The surface covered by the binder comprised an exposed β-strand of the target, the glycine-containing loop that follows it, and one face of a neighbouring helix. The target was a DUF1652 domain-containing protein from Pseudomonas, possibly represented here by a single domain, and the binder was a 126-residue nanobody. All structures and binding outcomes came from computational prediction, and none was measured.

Target sequence: MAISPLELRHIVECGFLPMQCRCSIDERGFLSIDLVDPASGRNLVAGGISVAELSTSRAIANFIAELKTKVASSSDANIRNTA

Starting nanobody: QVQLVESGGGLVQAGDSLRLSCAASGRTDSIYTIAWFRQAPGKEREFVAAIRWSDGSTYYADSVRGRFTISKDNAKNTVNLRMNSLKSEDTAIYYCAASRIPGNYFILSPDFYDYWGQGTQVTVSS

Residues are numbered sequentially along each chain, without an antibody numbering scheme. In the starting model, the nanobody's CDR3 loop ran along the target strand, with Leu108 and Phe106 making backbone hydrogen bonds to target Val45 and Gly47. CDR3 also reached the helix around target Lys70, while Tyr59 of CDR2 covered target Gly47 and Gly48. Every mutation was made in the nanobody, and each trial was built on and compared with the best design up to that point, termed the working design.

After p.Leu108Asn in trial 1, the nanobody was predicted to bind far more loosely. Leu108 had paired with the backbone of target Val45 and laid its side chain against target Val45 and Ala46. The variant could not be placed reliably on the target. A polar amide was probably a poor match for this small hydrophobic patch, where it would give up water without gaining a suitable partner.

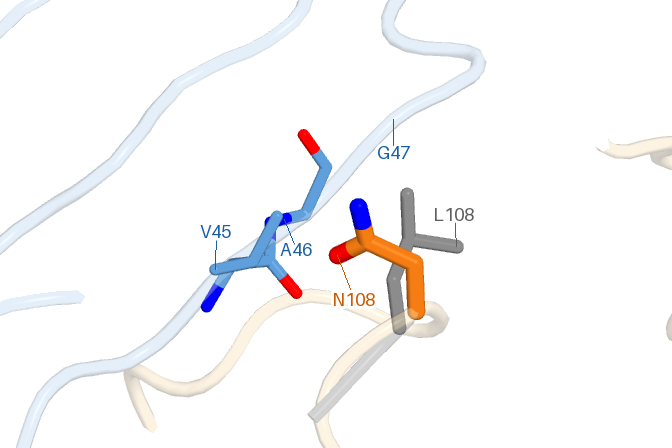
Close-up of p.Leu108Asn, overlaid on the earlier design's pose, with the old side chain in gray, the new one in orange and target Val45, Ala46 and Gly47 in blue. These views use one predicted model apiece and draw its polar contacts as dashes; only those that persist from model to model count as bonds in the text.

In the presence of p.Tyr59Asn (trial 2), modelled binding appeared diminished. The Tyr59 ring had rested on target Gly47 and Gly48, whereas asparagine only grazed them. Glycines leave the backbone exposed as a flat surface, which a broad aromatic ring presumably covered better than a short amide.

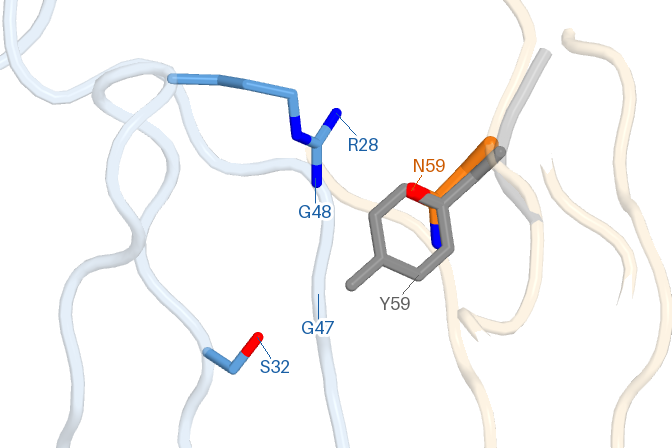
The p.Tyr59Asn site with target Arg28, Ser32, Gly47 and Gly48.

With the working design as the baseline, p.Ile101Met + p.Asn104Asp + p.Tyr105Asn (trial 3) lowered predicted affinity. Within CDR3, Ile101 had lain against target Lys70, Asn104 had brushed target Gly48, Ile49 and Glu53, and Tyr105 had nestled among target Ile49, Leu67 and Lys70. No dependable binding geometry emerged. Removing the ring and placing an acid near target Glu53 were both plausible causes, but the trial did not separate the mutations.

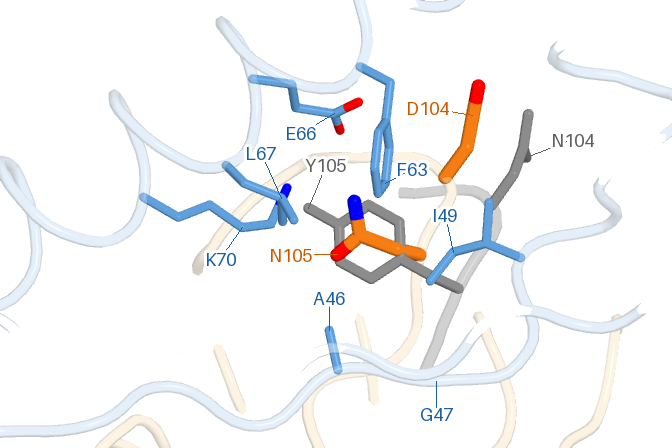
The p.Asn104Asp and p.Tyr105Asn sites with target residues including Ile49, Glu66, Leu67 and Lys70.

When p.Ser109Asp was introduced in trial 4, computed binding held roughly steady. Like serine, aspartate formed a hydrogen bond with the backbone of target Val45, and it also leaned against that residue. This position along the strand apparently tolerated another small polar side chain, even a charged one. The mutation was not kept.

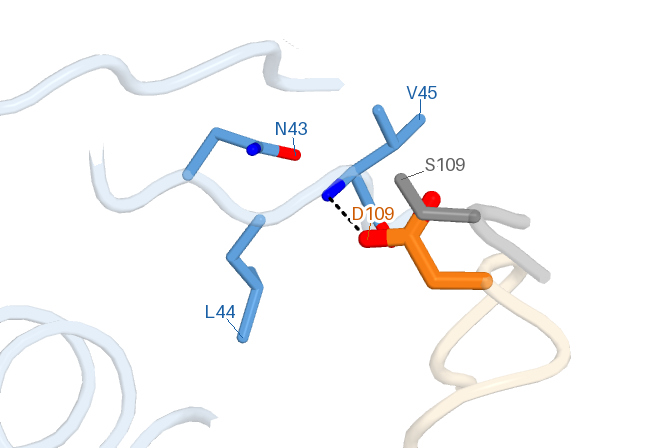
The p.Ser109Asp site with target Asn43, Leu44 and Val45.

After p.Pro102Gln in trial 5, the nanobody was expected to bind about as before. The backbone of Pro102 had been hydrogen-bonded to target Lys70, while glutamine made only glancing contact with target Glu66 and Lys70. Neither that bond nor the rigidity of proline seemed essential here. The working design was left unchanged.

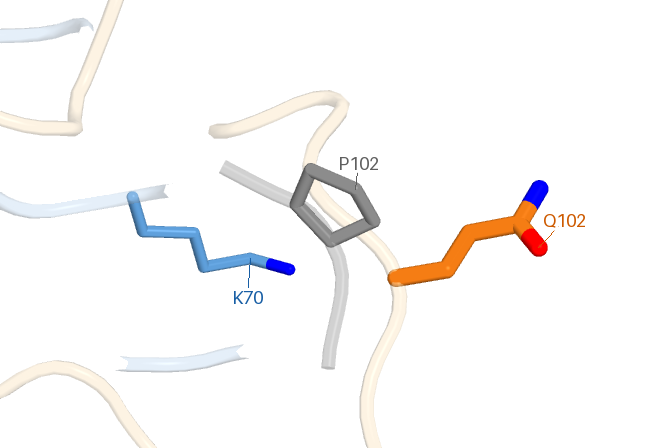
The p.Pro102Gln site with target Lys70.

With p.Tyr105Leu present (trial 6), predicted binding appeared weaker. The ring that had sat among target Ile49, Leu67 and Lys70 was gone, and the model gave no trustworthy placement. Leucine is hydrophobic but shorter, non-aromatic and without a hydroxyl, so hydrophobicity alone did not seem sufficient at this site.

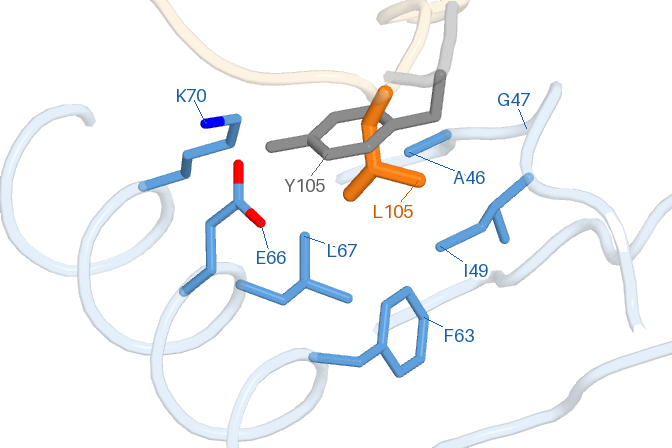
The p.Tyr105Leu site with target residues including Ile49, Phe63, Leu67 and Lys70.

Relative to the working design, p.Ser109Thr (trial 7) raised predicted affinity. Threonine preserved the hydrogen bond to the backbone of target Val45 and added contact with target Asn43. Its extra methyl group may have filled a little space while steadying the hydroxyl, and β-branched residues generally suit an extended backbone. This variant became the working design.

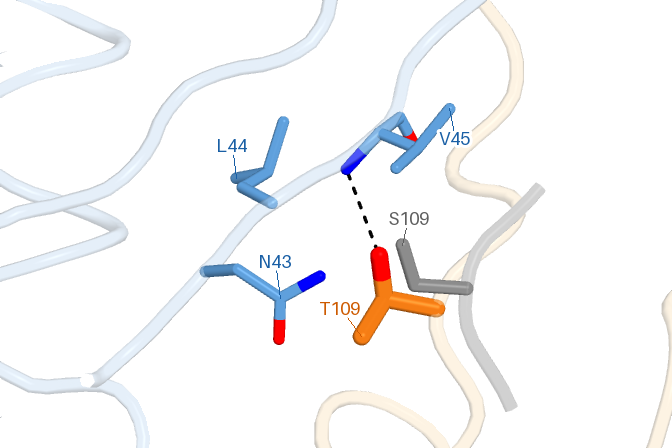
The p.Ser109Thr site with target Asn43, Leu44 and Val45.

When p.Leu108Val was introduced in trial 8, modelled binding declined. Valine kept the backbone pairing and side-chain contact with target Val45 but no longer reached target Ala46. Two contacts present in the updated working design also disappeared: a hydrogen bond from Tyr59 to target Ser32, and the packing of Tyr105 against target Glu66. The shorter side chain probably covered the patch less fully and let the nanobody shift.

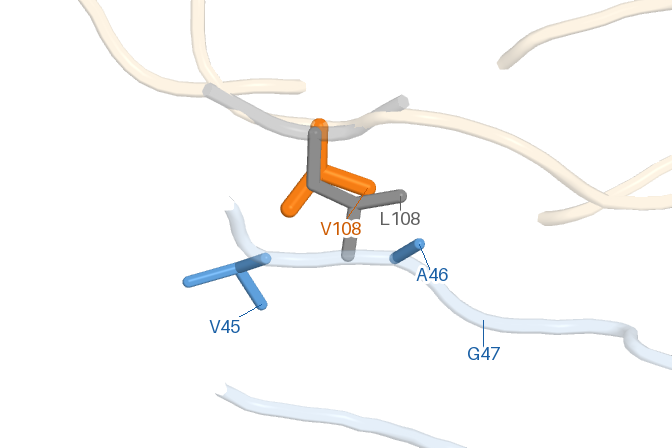
The p.Leu108Val site with target Val45, Ala46 and Gly47.

After p.Thr109Trp in trial 9, the nanobody was predicted to bind much more loosely. Thr109 had touched target Asn43 and bonded to the backbone of target Val45, but the tryptophan variant had no well-defined position on the target. The indole was probably too bulky for a site that had accommodated serine, aspartate and threonine.

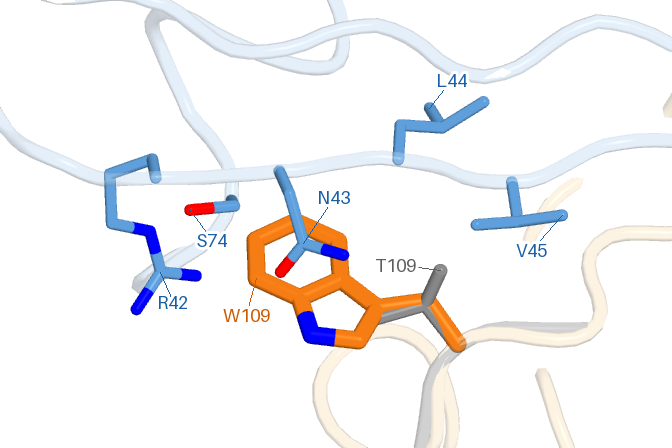
The p.Thr109Trp variant overlaid on the earlier design's pose, with target Arg42, Asn43, Leu44, Val45 and Ser74.

In the presence of p.Tyr105Trp (trial 10), computed binding appeared reduced. Tyr105 had contacted target Ile49, Glu66, Leu67 and Lys70, with a hydrogen bond to Glu66. Tryptophan retained these neighbours and reached target Phe63, but lost the hydrogen bond. The additional nonpolar contact apparently did not compensate for the missing hydroxyl or the altered ring shape.

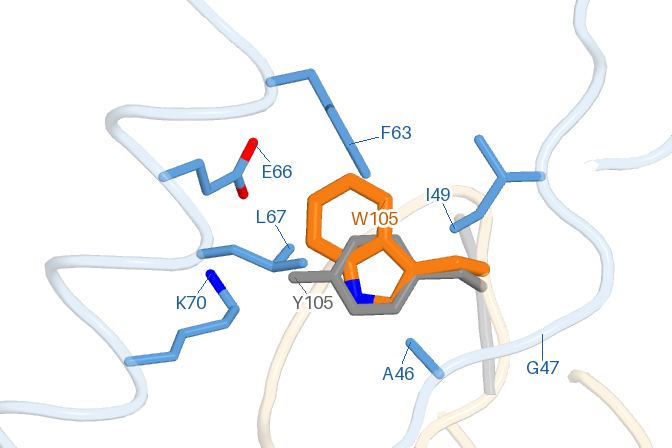
The p.Tyr105Trp site with target residues including Ile49, Phe63, Glu66, Leu67 and Lys70.

Against the same baseline, p.Asp111Gly (trial 11) increased predicted affinity. Asp111, in the later part of CDR3, by then had only marginal contact with target Arg42. Glycine formed a backbone hydrogen bond to target Asn78, and the adjacent Phe112 gained contact with that residue too. Removing the side chain may have let the loop settle closer to the target. The mutation was carried forward alongside Thr109.

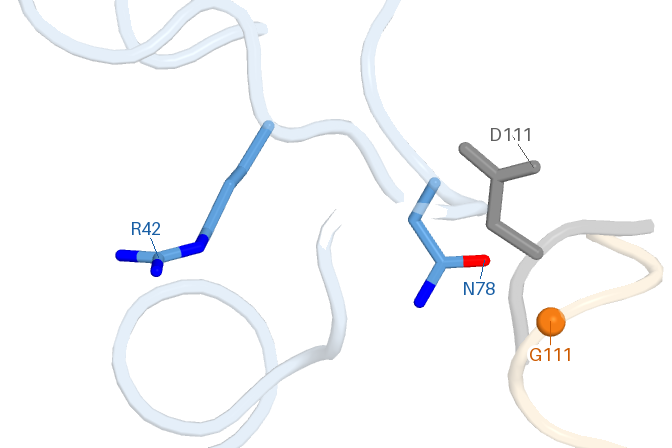
The p.Asp111Gly site with target Arg42 and Asn78.

When p.Ile101Gln + p.Pro102Tyr + p.Leu108Val was introduced in trial 12, modelled binding improved. Gln101 replaced nonpolar contact with target Lys70 by a hydrogen bond, and Tyr102 bonded to the same lysine through its backbone, where Pro102 no longer had a stable contact. Tyr105 also gained packing against that lysine. Val108 again stayed paired with target Val45 but lost target Ala46, and the bond from Tyr59 to target Ser32 disappeared.

Because p.Leu108Val alone had been unfavourable in an earlier background, the gain plausibly arose around target Lys70, whose amino group suits hydrogen-bond acceptors. No single mutation could be credited, however, and all three entered the working design.

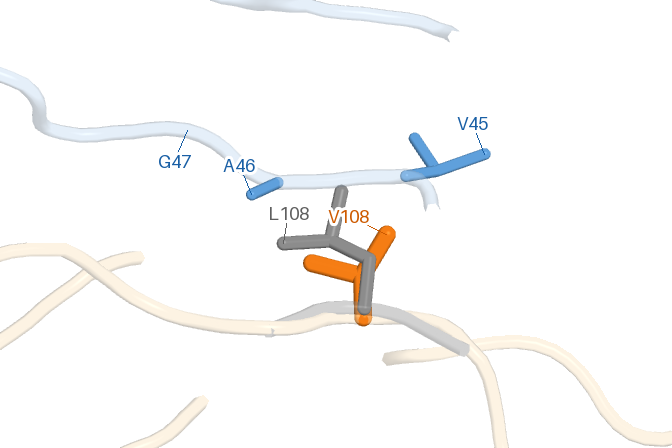
The p.Leu108Val site in the combined variant, with target Val45, Ala46 and Gly47.

After p.Tyr105Trp was applied to this new background in trial 13, the nanobody was expected to bind far more loosely. Tryptophan added contacts with target Ala46 and Phe63 but again gave up the hydrogen bond to target Glu66. The repeated result suggested that the shape and hydroxyl of tyrosine mattered more than the breadth of contact.

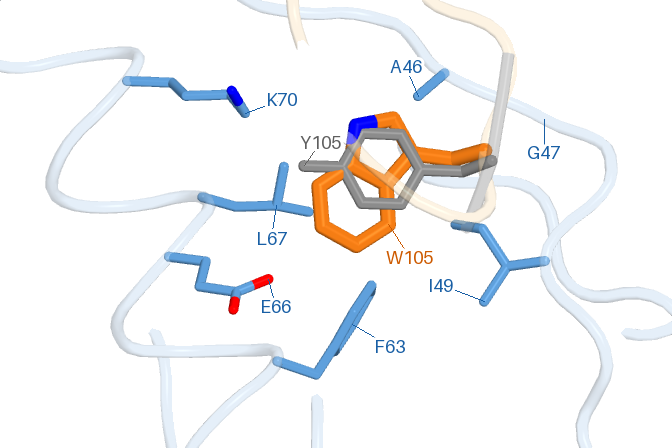
The p.Tyr105Trp site with target residues including Ala46, Phe63, Glu66 and Lys70.

With p.Gly111Leu present (trial 14), predicted binding appeared diminished. Side-chain contact with target Asn78 replaced the backbone hydrogen bond. New contacts elsewhere, of Gln101 with target Lys70, Tyr102 with target Glu66, and Asn104 through a hydrogen bond with target Glu53, did not offset the change. Glycine had now outperformed both an acidic and a hydrophobic residue, consistent with a need for close backbone approach.

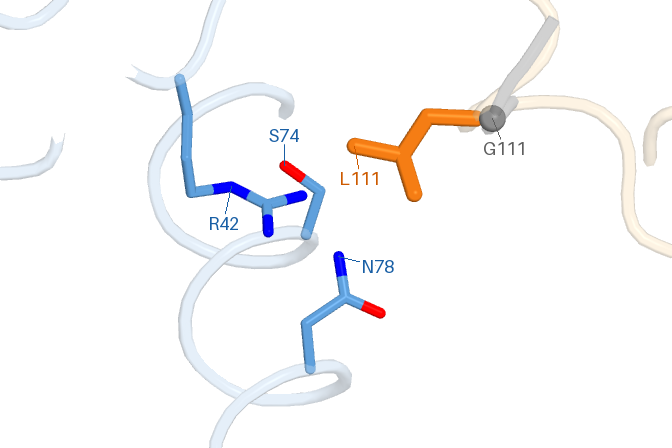
The p.Gly111Leu site with target Arg42, Ser74 and Asn78.

Compared with the working design, p.Tyr59Glu + p.Tyr102Thr + p.Phe106Leu (trial 15) sharply lowered predicted affinity. Tyr59 had covered target Gly47 and Gly48, and the backbones of Tyr102 and Phe106 had bonded to target Lys70 and Gly47, respectively. With these aromatic residues replaced, the complex could not be modelled reliably. Glutamate was probably poor cover for the glycines, although the individual effects were unresolved.

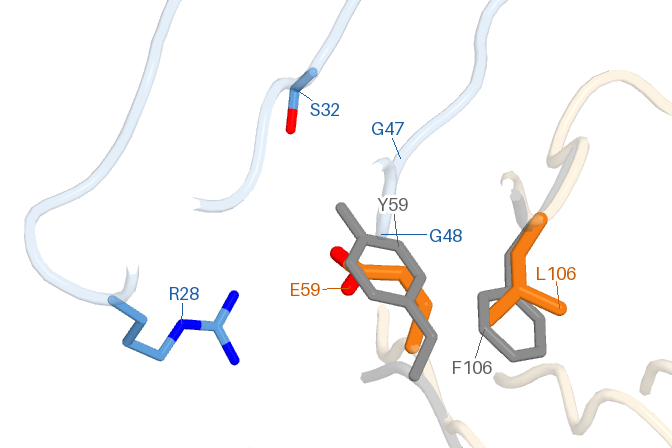
The p.Tyr59Glu and p.Phe106Leu sites with target Arg28, Ser32, Gly47 and Gly48.

When p.Gly103Asp + p.Asn104His + p.Phe112Leu was introduced in trial 16, computed binding declined steeply. Gly103 had only skimmed target Glu66, whereas aspartate brought a like charge close to it while forming a salt bridge with target Lys70. His104 remained peripheral, like the asparagine it replaced. Leu112 kept contact with target Leu44 and Ser74 but lost the reach of phenylalanine to target Lys70 and Asn78. Ile107 gained contact with target Leu44, and Tyr102 lost its bond to target Lys70. Charge repulsion and the smaller residue at 112 may both have contributed.

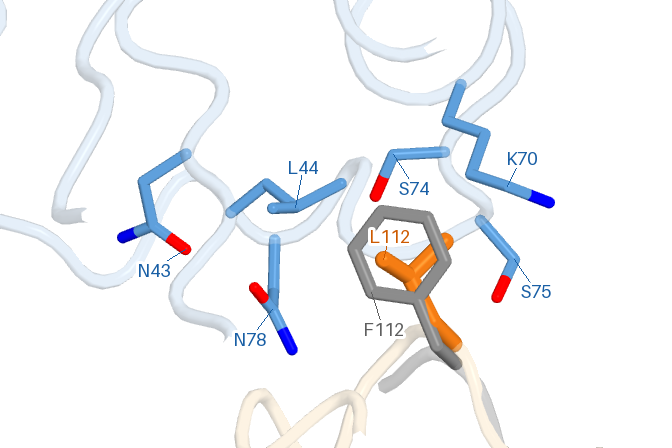
The p.Phe112Leu site with target residues including Leu44, Lys70, Ser74 and Asn78.

After p.Phe106Leu alone in trial 17, the nanobody was predicted to bind much more loosely. The backbone hydrogen bond to target Gly47 persisted, and Tyr105 even gained contact with target Ala46, so the contacts did not explain the loss. The phenyl ring may have supported the conformation of CDR3 itself. This mutation could have accounted for much of the decline in trial 15.

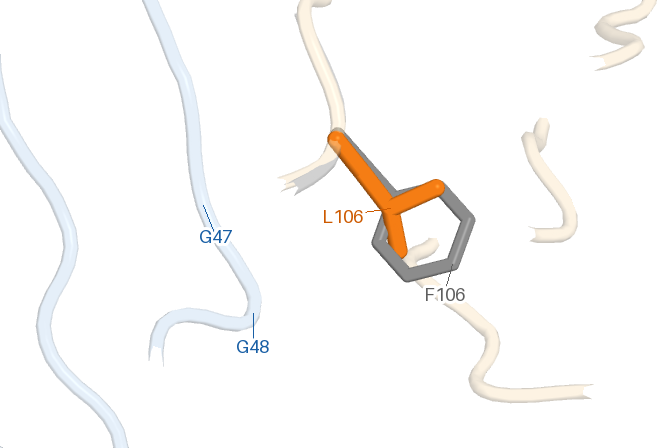
The p.Phe106Leu site with target Gly47 and Gly48.

In the presence of the reversion p.Thr109Ser (trial 18), modelled binding appeared weaker. Serine kept the hydrogen bond to the backbone of target Val45 and added a backbone-to-backbone bond, so the contacts offered no clear reason. The result nevertheless agreed with trial 7 in favouring threonine, perhaps for its β-branching, and Thr109 was retained.

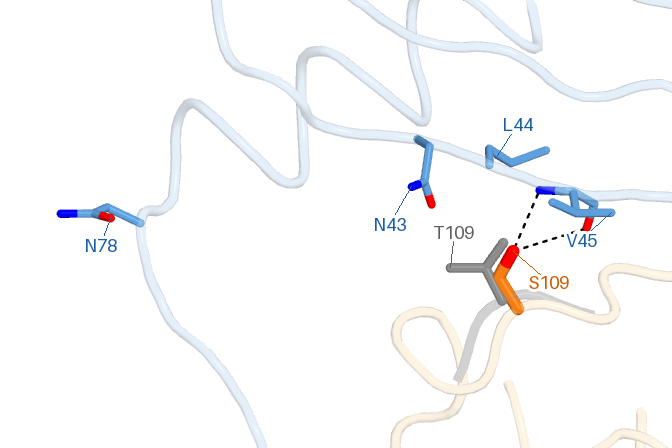
The p.Thr109Ser site with target Asn43, Leu44, Val45 and Asn78.

The best design overall was the one from trial 12, carrying p.Ile101Gln + p.Pro102Tyr + p.Leu108Val + p.Ser109Thr + p.Asp111Gly. Its interface was modelled with confidence, and it was predicted to bind far better than the starting nanobody.

Final nanobody: QVQLVESGGGLVQAGDSLRLSCAASGRTDSIYTIAWFRQAPGKEREFVAAIRWSDGSTYYADSVRGRFTISKDNAKNTVNLRMNSLKSEDTAIYYCAASRQYGNYFIVTPGFYDYWGQGTQVTVSS

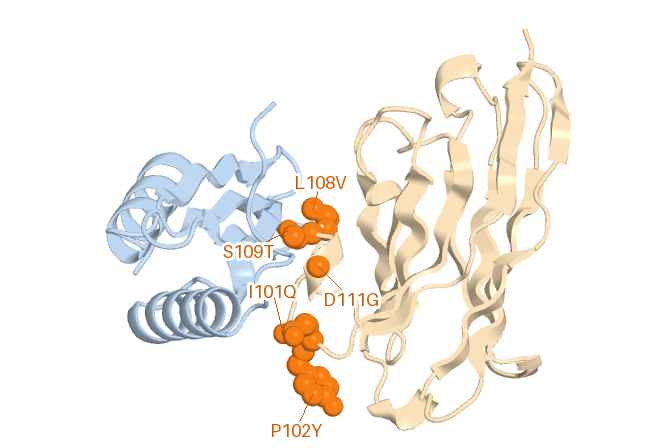
The whole final complex, with the target in pale blue, the nanobody in pale orange and side chains that differ from the start as orange spheres.

Taken together, the predictions favoured a binder that paired its backbone with target Val45 and Gly47 and flanked that pairing with well-fitted side chains. Along the strand, they favoured a hydrophobic residue at nanobody position 108, where leucine outperformed valine in the only direct comparison, and threonine at 109. Glycine at 111 suited the approach to target Asn78. Tyrosine was preferred at 59, over the target's glycines, and at 105, where it met target Ile49, Leu67 and Lys70 and hydrogen-bonded to target Glu66. Phenylalanine was preferred at 106. Phe112 and the hydrogen bonds from positions 101 and 102 to target Lys70 also belonged to the best interface, although their benefits were not isolated.

The predictions argued against a polar residue at nanobody position 108, bulk at 109 or 111, smaller non-aromatic replacements at 59, 105 or 106, and tryptophan at 105. More tentatively, they disfavoured an acidic side chain next to target Glu66, even one able to reach target Lys70.